# Mutating a minibinder against the UPF0125 protein HND53_11910

Target, UPF0125 protein HND53_11910 from Pseudomonadota (possibly one domain of it): MEPNETISVEVIYIEPNSENSLKLDLVKGSNIEQAIKTSGLLDCFPEIDLSVNKVGIFSKIQTLDTILQSGDRVEIYRPLLADPKEARRQRAKKK

Starting binder, 87 residues: SEEAEKIRKAIEKIAEDFLKKKGESTKGVRAVVEEDDDEVSFYLYLPNGGYLEFYYEKDKDKKKFYFEDEEGVDEELLEILINFLNQ

Backbone model:
């Protein structure tokens, strides 16, 4: 472990009536999923399900395995009831 | 992309300005972008829990925006966004 190879990131879960931001230091090479799990937000907000909630960095949706840079803000978004983009992809493949 | 980011910001600001004009809170307004190989999608999250999806197909001569899904969105706001995106 090389402790002087760390990055500083912010993790936020945006709710309609609150904004909670947590700052973390992580090992360089950490990804979005690791940041969210380390933040403790999954314990604070049990409704968050990473298989359902979209995530991103600075309002751009990313995958859970996206590698973080120092200064990144990891964001957890409310789930969509349906995923119309996936439905469009399935229709396009059948064309 | 820079173009997608400009559009994302514009969608977000239009929604914020609309809510301010109605005397409503803008807390929780967020426009988010998802860019794939063949399309760019925008998700607008609203304070009442409503949401809206726009997208356009990449590699077309002219951008055309489609609505795909919505819930809990004021029809006036929707009209403003449609006019902005397709003008």
């Amino acid at each position: 472990m090389e402790p002087n190879e760390t990055i500083s990131v912010e993790v936020i879960y945006i709710e309609p009536n609150s904004e909670n931001s947590l700052k973390l230091d992580l090992v360089k090479g950490s990804n979005i999923e690791q940041a969210i799990k380390t933040s403790g937000l999954l314990d604070c907000f049990p409704e968050i399900d990473l298989s359902v909630n979209k995530v991103g960095i600075f309002s751009k949706i990313q995958t859970l395995d996206t590698i973080l840079q120092s200064g990144d803000r990891v964001e957890i978004y409310r789930p969509l009831l349906a995923d119309p983009k996936e439905a469009r992809r399935q229709r396009a493949k059948k064309k | 992309s820079e173009e997608a980011e400009k559009i994302r910001k514009a969608i977000e600001k239009i929604a914020e300005d609309f809510l301010k004009k109605k005397g409503e809170s803008t807390k929780g307004v967020r426009a988010v972008v998802e860019e794939d190989d063949d399309e760019v999608s925008f998700y607008l999250y609203l304070p009442n829990g409503g949401y809206l999806e726009f997208y356009y197909e990449k590699d077309k001569d002219k951008k055309k925006f489609y609505f795909e899904d919505e819930e809990g969105v004021d029809e006036e706001l929707l009209e403003i966004l449609i006019n902005f995106l397709n003008q």

The target's site had a hydrophobic stretch around I61, Y77 and L80, flanked by a basic helix carrying K85, R88 and R91 and by the N17 loop. Binder strand 1 paired with the backbone of target S59 and I61, while strands 2 to 4 reached across target L80 toward the helix.

Every structure and binding outcome here was computed rather than measured. Each mutant was made from the running best and compared with it.

## K27Q, D36S, Y45R and E71Q

For the binder carrying K27Q, D36S, Y45R and E71Q, predicted association was strongly disfavored relative to the starting design. Binder Y45 had lain against target Y77, R78 and L80, and D36 had formed salt bridges with target K85 and R89. Binder K27 and E71 had touched target N17 and L81, respectively.

The mutant could not be placed reliably on the target. Removing acids and putting an arginine beside target R78 plausibly suited this basic surface poorly, but no mutation could be singled out.

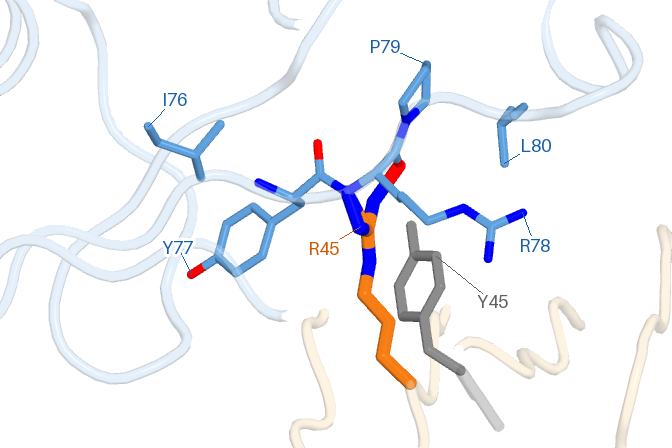
Y45R near target Y77, R78 and L80, with the old side chain in gray, the new one in orange and target residues in blue. Here and below, any dashes link polar atoms that lie close in one sampled model; a bond that most other predictions lack is treated as absent in the text.

## E5D

Of the running best and the E5D variant, neither was predicted to be the better binder. In binder helix 1, E5 had no consistent target contact, whereas the shorter aspartate rested against target K60. Binder E39 lost its packing with target K85, and the exchange apparently mattered little.

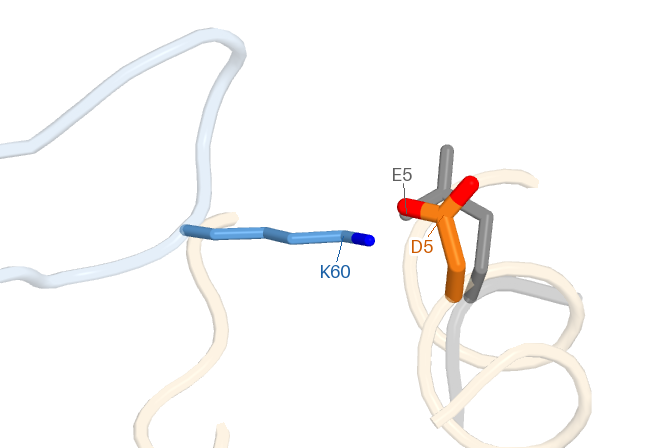
E5D beside target K60.

## S41N

With S41N, the modelled complex seemed just as tightly bound. The serine on binder strand 2 had hydrogen-bonded to target R88. Asparagine kept that bond and reached target K85, while binder E39 stopped packing there. Either small polar side chain appeared adequate.

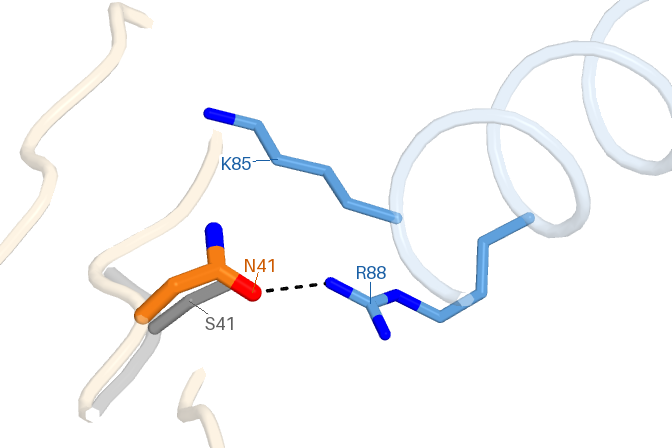
S41N with target K85 and R88.

## V33N, E34Q, D36E and Y43L

With V33N, E34Q, D36E and Y43L, predicted association was disfavored relative to the running best. Binder N33 preserved the strand pairing but lost valine's contact with target K60. Q34 gave up the salt bridge to target K54 and the contact with K85, and E36 bridged to target K85 but no longer R89. L43 still met target L80 but touched K54 instead of I61.

Binder S41 and E53 also lost their polar links to target R88. Both charge pairing and hydrophobic cover had thinned, so either could have contributed.

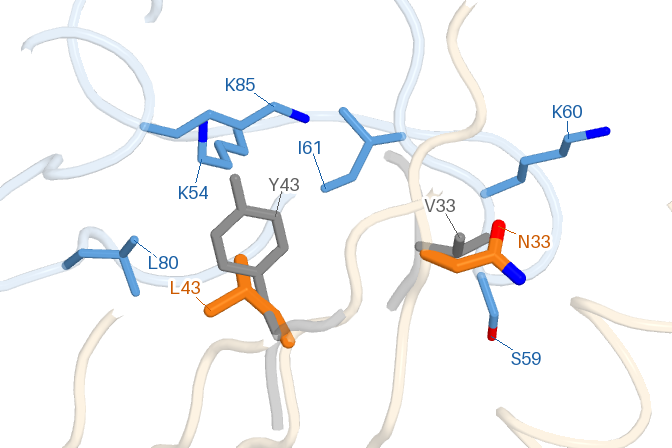
V33N and Y43L among target K54, S59, K60, I61, L80 and K85.

## K64V

Between the running best and the K64V variant, the prediction favored neither. This binder loop position had no lasting target contact with either side chain. Binder E39 and D69 lost packing with target K85 and P84, respectively, at no evident cost.

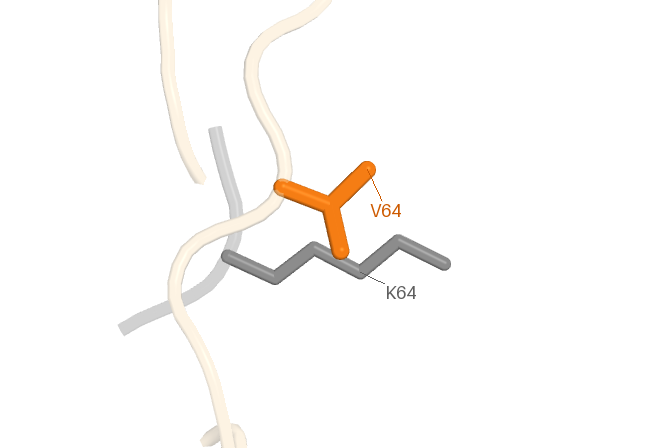
K64V, with no target residue close enough to draw.

## E5D, S41N, E53A and G72K

With E5D, S41N, E53A and G72K, the modelled complex seemed more tightly bound, and this mutant became the running best. Binder N41 retained the hydrogen bond to target R88, while positions 5 and 72 made no regular contact. On binder strand 3, alanine gave up E53's salt bridge to target R88 and only grazed P84.

The contacts did not explain the gain. E5D and S41N had each been neutral alone, which hinted at E53A, G72K or the combination. All four were carried forward.

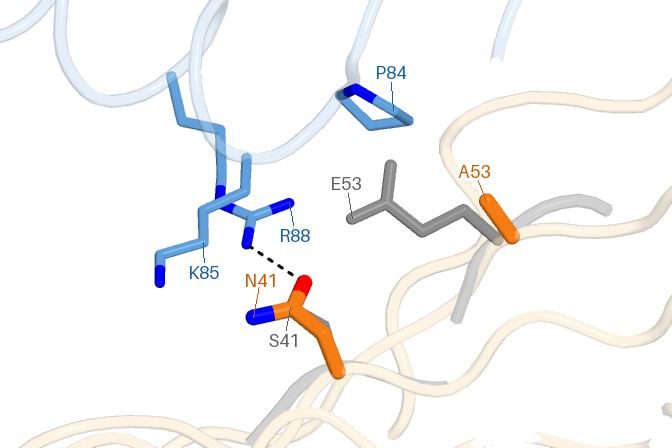
S41N and E53A facing target P84, K85 and R88.

## R30N, L46A, A53V and E68Q

For the binder carrying R30N, L46A, A53V and E68Q, predicted association was on par with the running best. Binder N30 still touched target I14, losing both arginine's salt bridge to E75 and its unfavorable proximity to R73. A46 lost a faint contact with target R78, and V53 settled against target P84.

On binder strand 4, Q68 traded salt bridges with target R88 and R91 for hydrogen bonds to R88 and the P84 backbone. Gains and losses may have cancelled.

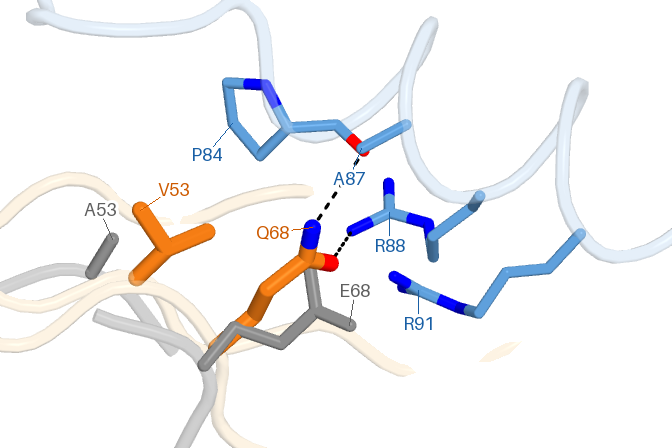
E68Q and A53V near target P84, A87, R88 and R91.

## R30A, E39D, L46F and E68D

Neither the running best nor the variant with R30A, E39D, L46F and E68D was the better predicted binder. Binder A30 only brushed target I14, and F46 made no persistent contact. D39 and D68 both kept salt bridges to target R88, although the shorter D68 no longer reached R91. Replacing binder R30 had again been tolerated, perhaps because its attraction to target E75 came with repulsion from R73.

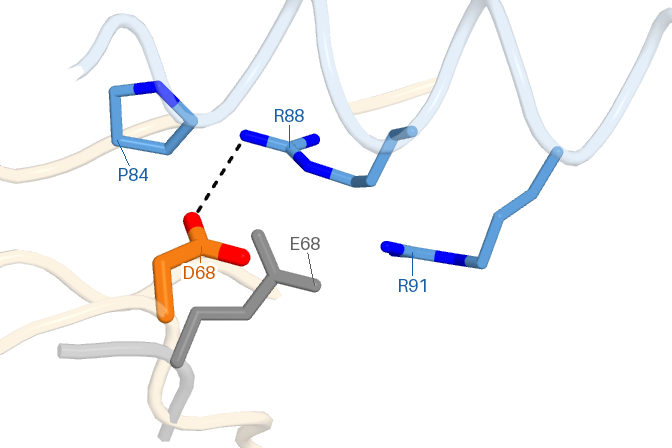
E68D with target P84, R88 and R91.

## V32Q

With V32Q, the modelled complex seemed far more loosely bound. The valine on binder strand 1 had nestled against target S59, I61 and Y77, and glutamine touched the same residues. However, binder Y45 lost contact with target Y77, and binder G50 lost its backbone hydrogen bond to target R78.

This single mutation accounted for the whole drop. A long, polar amide probably fitted badly where a compact hydrophobic group had been, disturbing its neighbors too.

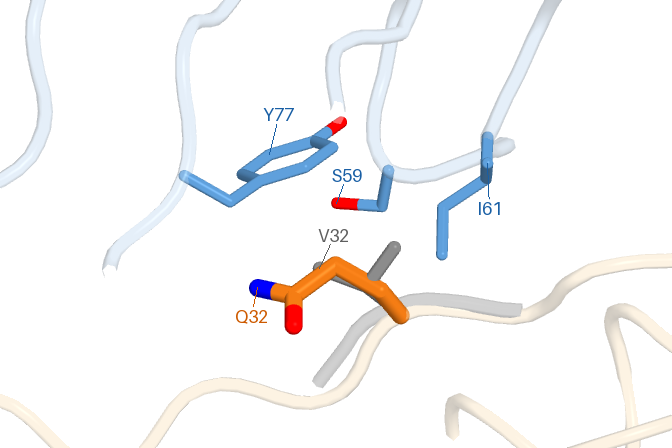
V32Q against target S59, I61 and Y77.

## K27T, R30L, V32T and E68D

The binder carrying K27T, R30L, V32T and E68D was predicted to associate less favorably than the running best. Binder T27 lost a light touch on target N17, L30 exchanged the salt bridge to target E75 for contact with Y77, and D68 again fell short of target R91.

Binder T32 kept valine's neighbors, as its similar shape would suggest, but brought a hydroxyl to target I61 and Y77. A penalty for polarity there would agree with V32Q, though this mutant did not isolate it.

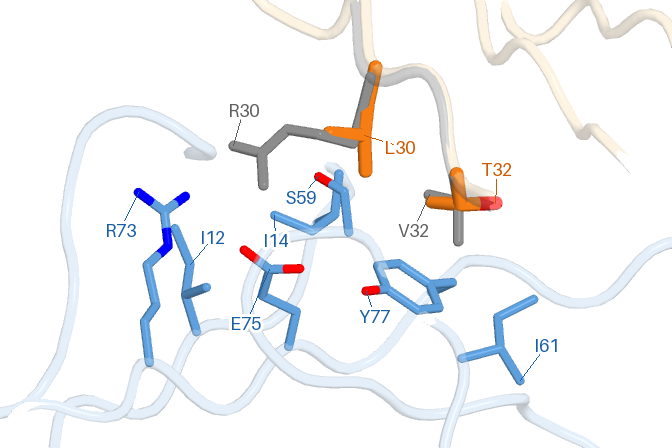
R30L and V32T near target I14, S59, I61, E75 and Y77.

## V29L

Of the running best and the V29L variant, the better predicted binder was the variant, which was carried forward. The valine, in the binder loop just before strand 1, had no stable target contact, and leucine only skimmed target E19.

Nearby, binder K27 gained a backbone-to-backbone hydrogen bond with target N17, and farther off, binder N41 gained contact with target K85. The larger side chain may have helped indirectly, by positioning its loop against the target.

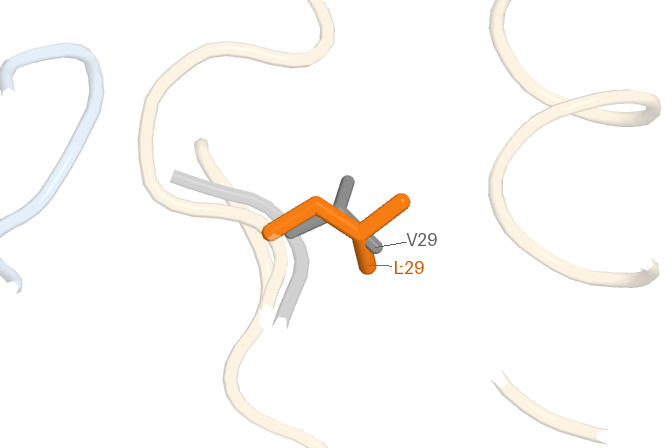
V29L, with no target residue close enough to draw.

## F54A

With F54A, the modelled complex seemed just as tightly bound. Neither side chain at this position on binder strand 3 engaged the target. Removing a large aromatic group could still affect the binder's own stability, which this outcome did not settle.

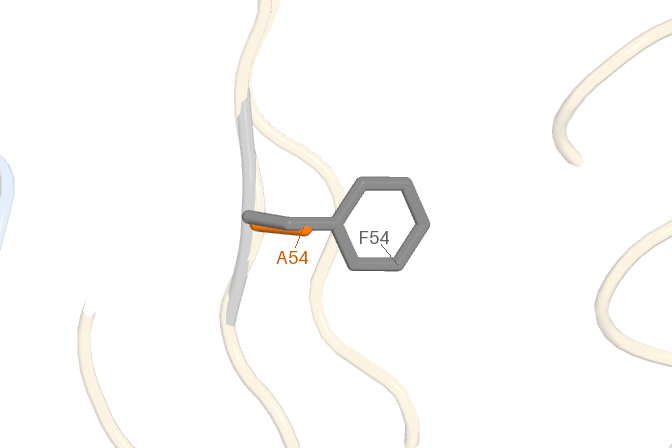
F54A, with no target residue near enough to show.

## S25G, G28L, E39Y and Y51F

For the binder carrying S25G, G28L, E39Y and Y51F, predicted association was strongly disfavored. Binder G28 had lain lightly along target I14, E15 and N17 to E19, whereas leucine pressed against E15 and P16. G25 lost serine's slight contact with target N17, binder K27 lost its hold on that residue, and binder R30 left target I14.

Binder Y39 replaced a salt bridge to target R88 with packing, while F51 stayed on target L80. Crowding at position 28 was a plausible cause, though the lost charge could also have mattered.

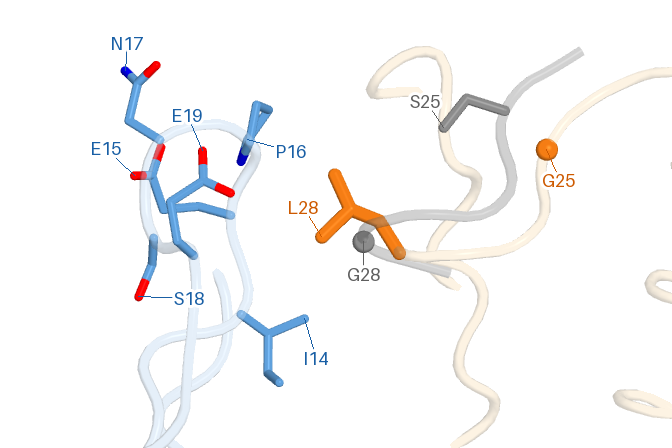
G28L and S25G along target residues I14 to E19.

## Y45H, Y51R, E68N and E71P

Against the variant with Y45H, Y51R, E68N and E71P, the running best was the better predicted binder. Binder Y45 had covered target Y77, R78 and L80 and hydrogen-bonded to the R78 backbone, but histidine made only glancing contact with Y77 and R78. Binder L46 and G50 also lost their backbone bonds to target R78.

Binder R51 kept contact with target L80 and added P79 and L81, but brought positive charge near R78. N68 lost the salt bridges to target R88 and R91, and P71 remained marginal at target L81. The weakened hold around R78 offered one likely explanation.

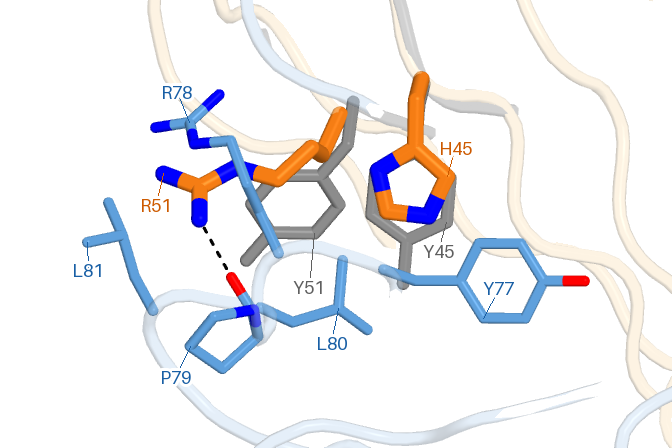
Y51R and Y45H beside target residues Y77 to L81.

## F18Y, N41I, G50D and E68D

With F18Y, N41I, G50D and E68D, the modelled complex seemed more loosely bound. Binder position 18 stayed clear of the target, and D50 kept glycine's backbone bond to target R78. I41 still touched target K85 but could not hydrogen-bond to R88, and D68 this time lost both salt bridges.

E68D had been tolerated earlier in a mutant where it still paired with target R88. Weakening that arginine's polar partners together may have been the problem here.

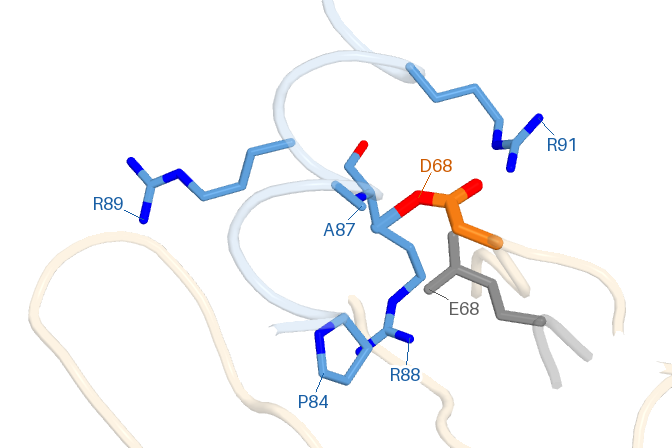
E68D near target P84, R88 and R91.

## E71W

For the binder carrying E71W, predicted association was on par with the running best. The glutamate on binder strand 4 had only brushed target L81, and tryptophan found no regular contact. Extra hydrophobic bulk apparently offered nothing at this edge.

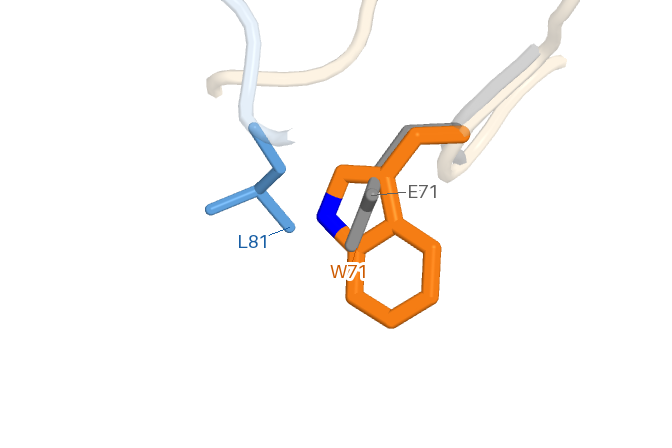
E71W near target L81.

## K9A

Of the running best and the K9A variant, neither came out ahead in predicted binding. This position in binder helix 1 was off the interface before and after. Binder D5 gained a salt bridge to target K60, without a discernible benefit.

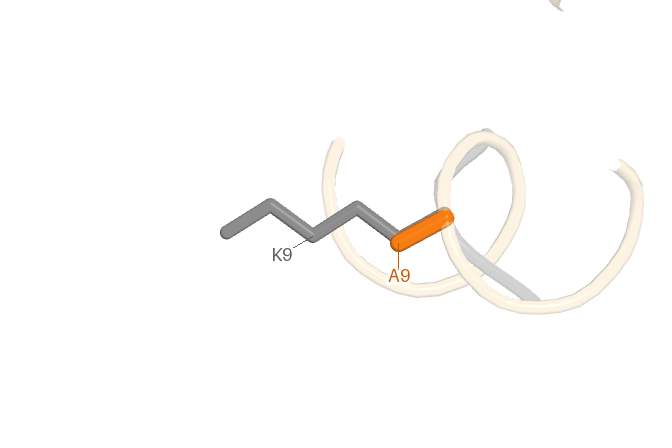
K9A, with no target residue within drawing range.

## Y43L, N48D, G50F and E68W

With Y43L, N48D, G50F and E68W, the modelled complex seemed more loosely bound. Binder L43 again kept target L80 but exchanged I61 for K54. D48 stayed at the fringe of target P16, and F50 preserved the backbone bond to target R78.

Binder W68 lay against target A82 and P84, giving up the salt bridges to R88 and R91. A new hydrogen bond from binder Y51 to the target A82 backbone apparently did not make up for the changes.

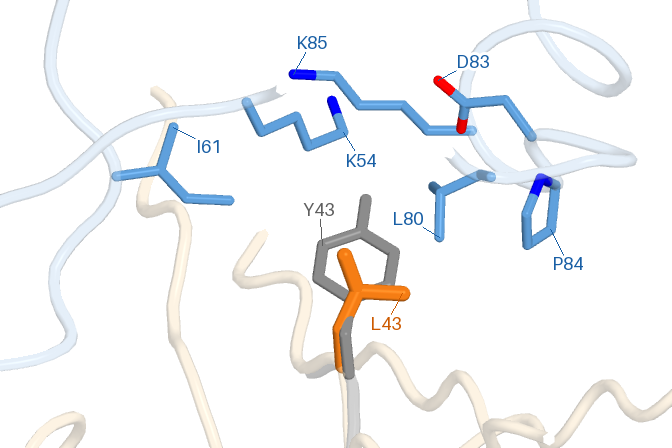
Y43L among target K54, I61, L80 and K85.

## What the predictions favor

The best design overall carried E5D, V29L, S41N, E53A and G72K. It was predicted to bind better than the start, with a confidently modelled interface.

Final binder: SEEADKIRKAIEKIAEDFLKKKGESTKGLRAVVEEDDDEVNFYLYLPNGGYLAFYYEKDKDKKKFYFEDEEKVDEELLEILINFLNQ

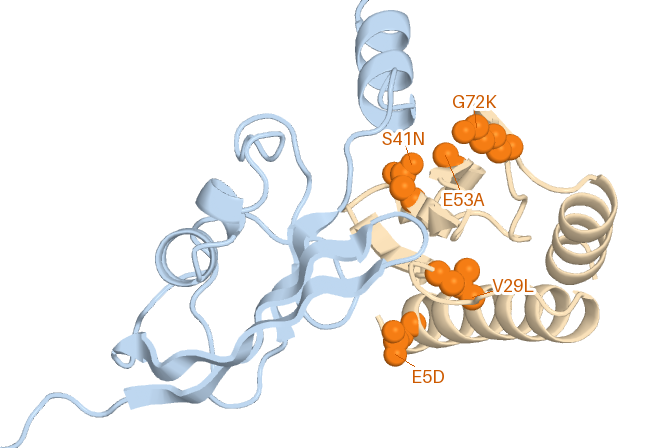
The final complex, with the target in pale blue, the binder in pale orange and side chains that differ from the start as orange spheres.

The predictions favored a compact hydrophobic residue at binder position 32, against target I61 and Y77, beside the strand pairing made by binder V33. They also favored keeping binder Y43 and Y45 over target I61, Y77 and L80, although both were only replaced alongside other mutations.

At the target's N17 loop, leucine was preferred to valine at binder position 29, and keeping glycine at 28 looked prudent. Toward target K54 and the basic helix, the best design offered acids at binder positions 34, 36, 39 and 68 and a small hydrogen-bonding residue at 41. Individual salt bridges could be spared, as the mutants carrying E53A or E68Q suggested.

The clearest thing to avoid was glutamine at binder position 32. More tentatively, the predictions argued against other polar groups there, bulk at 28, positive charge near target R78, and stripping target R88 of several polar partners at once.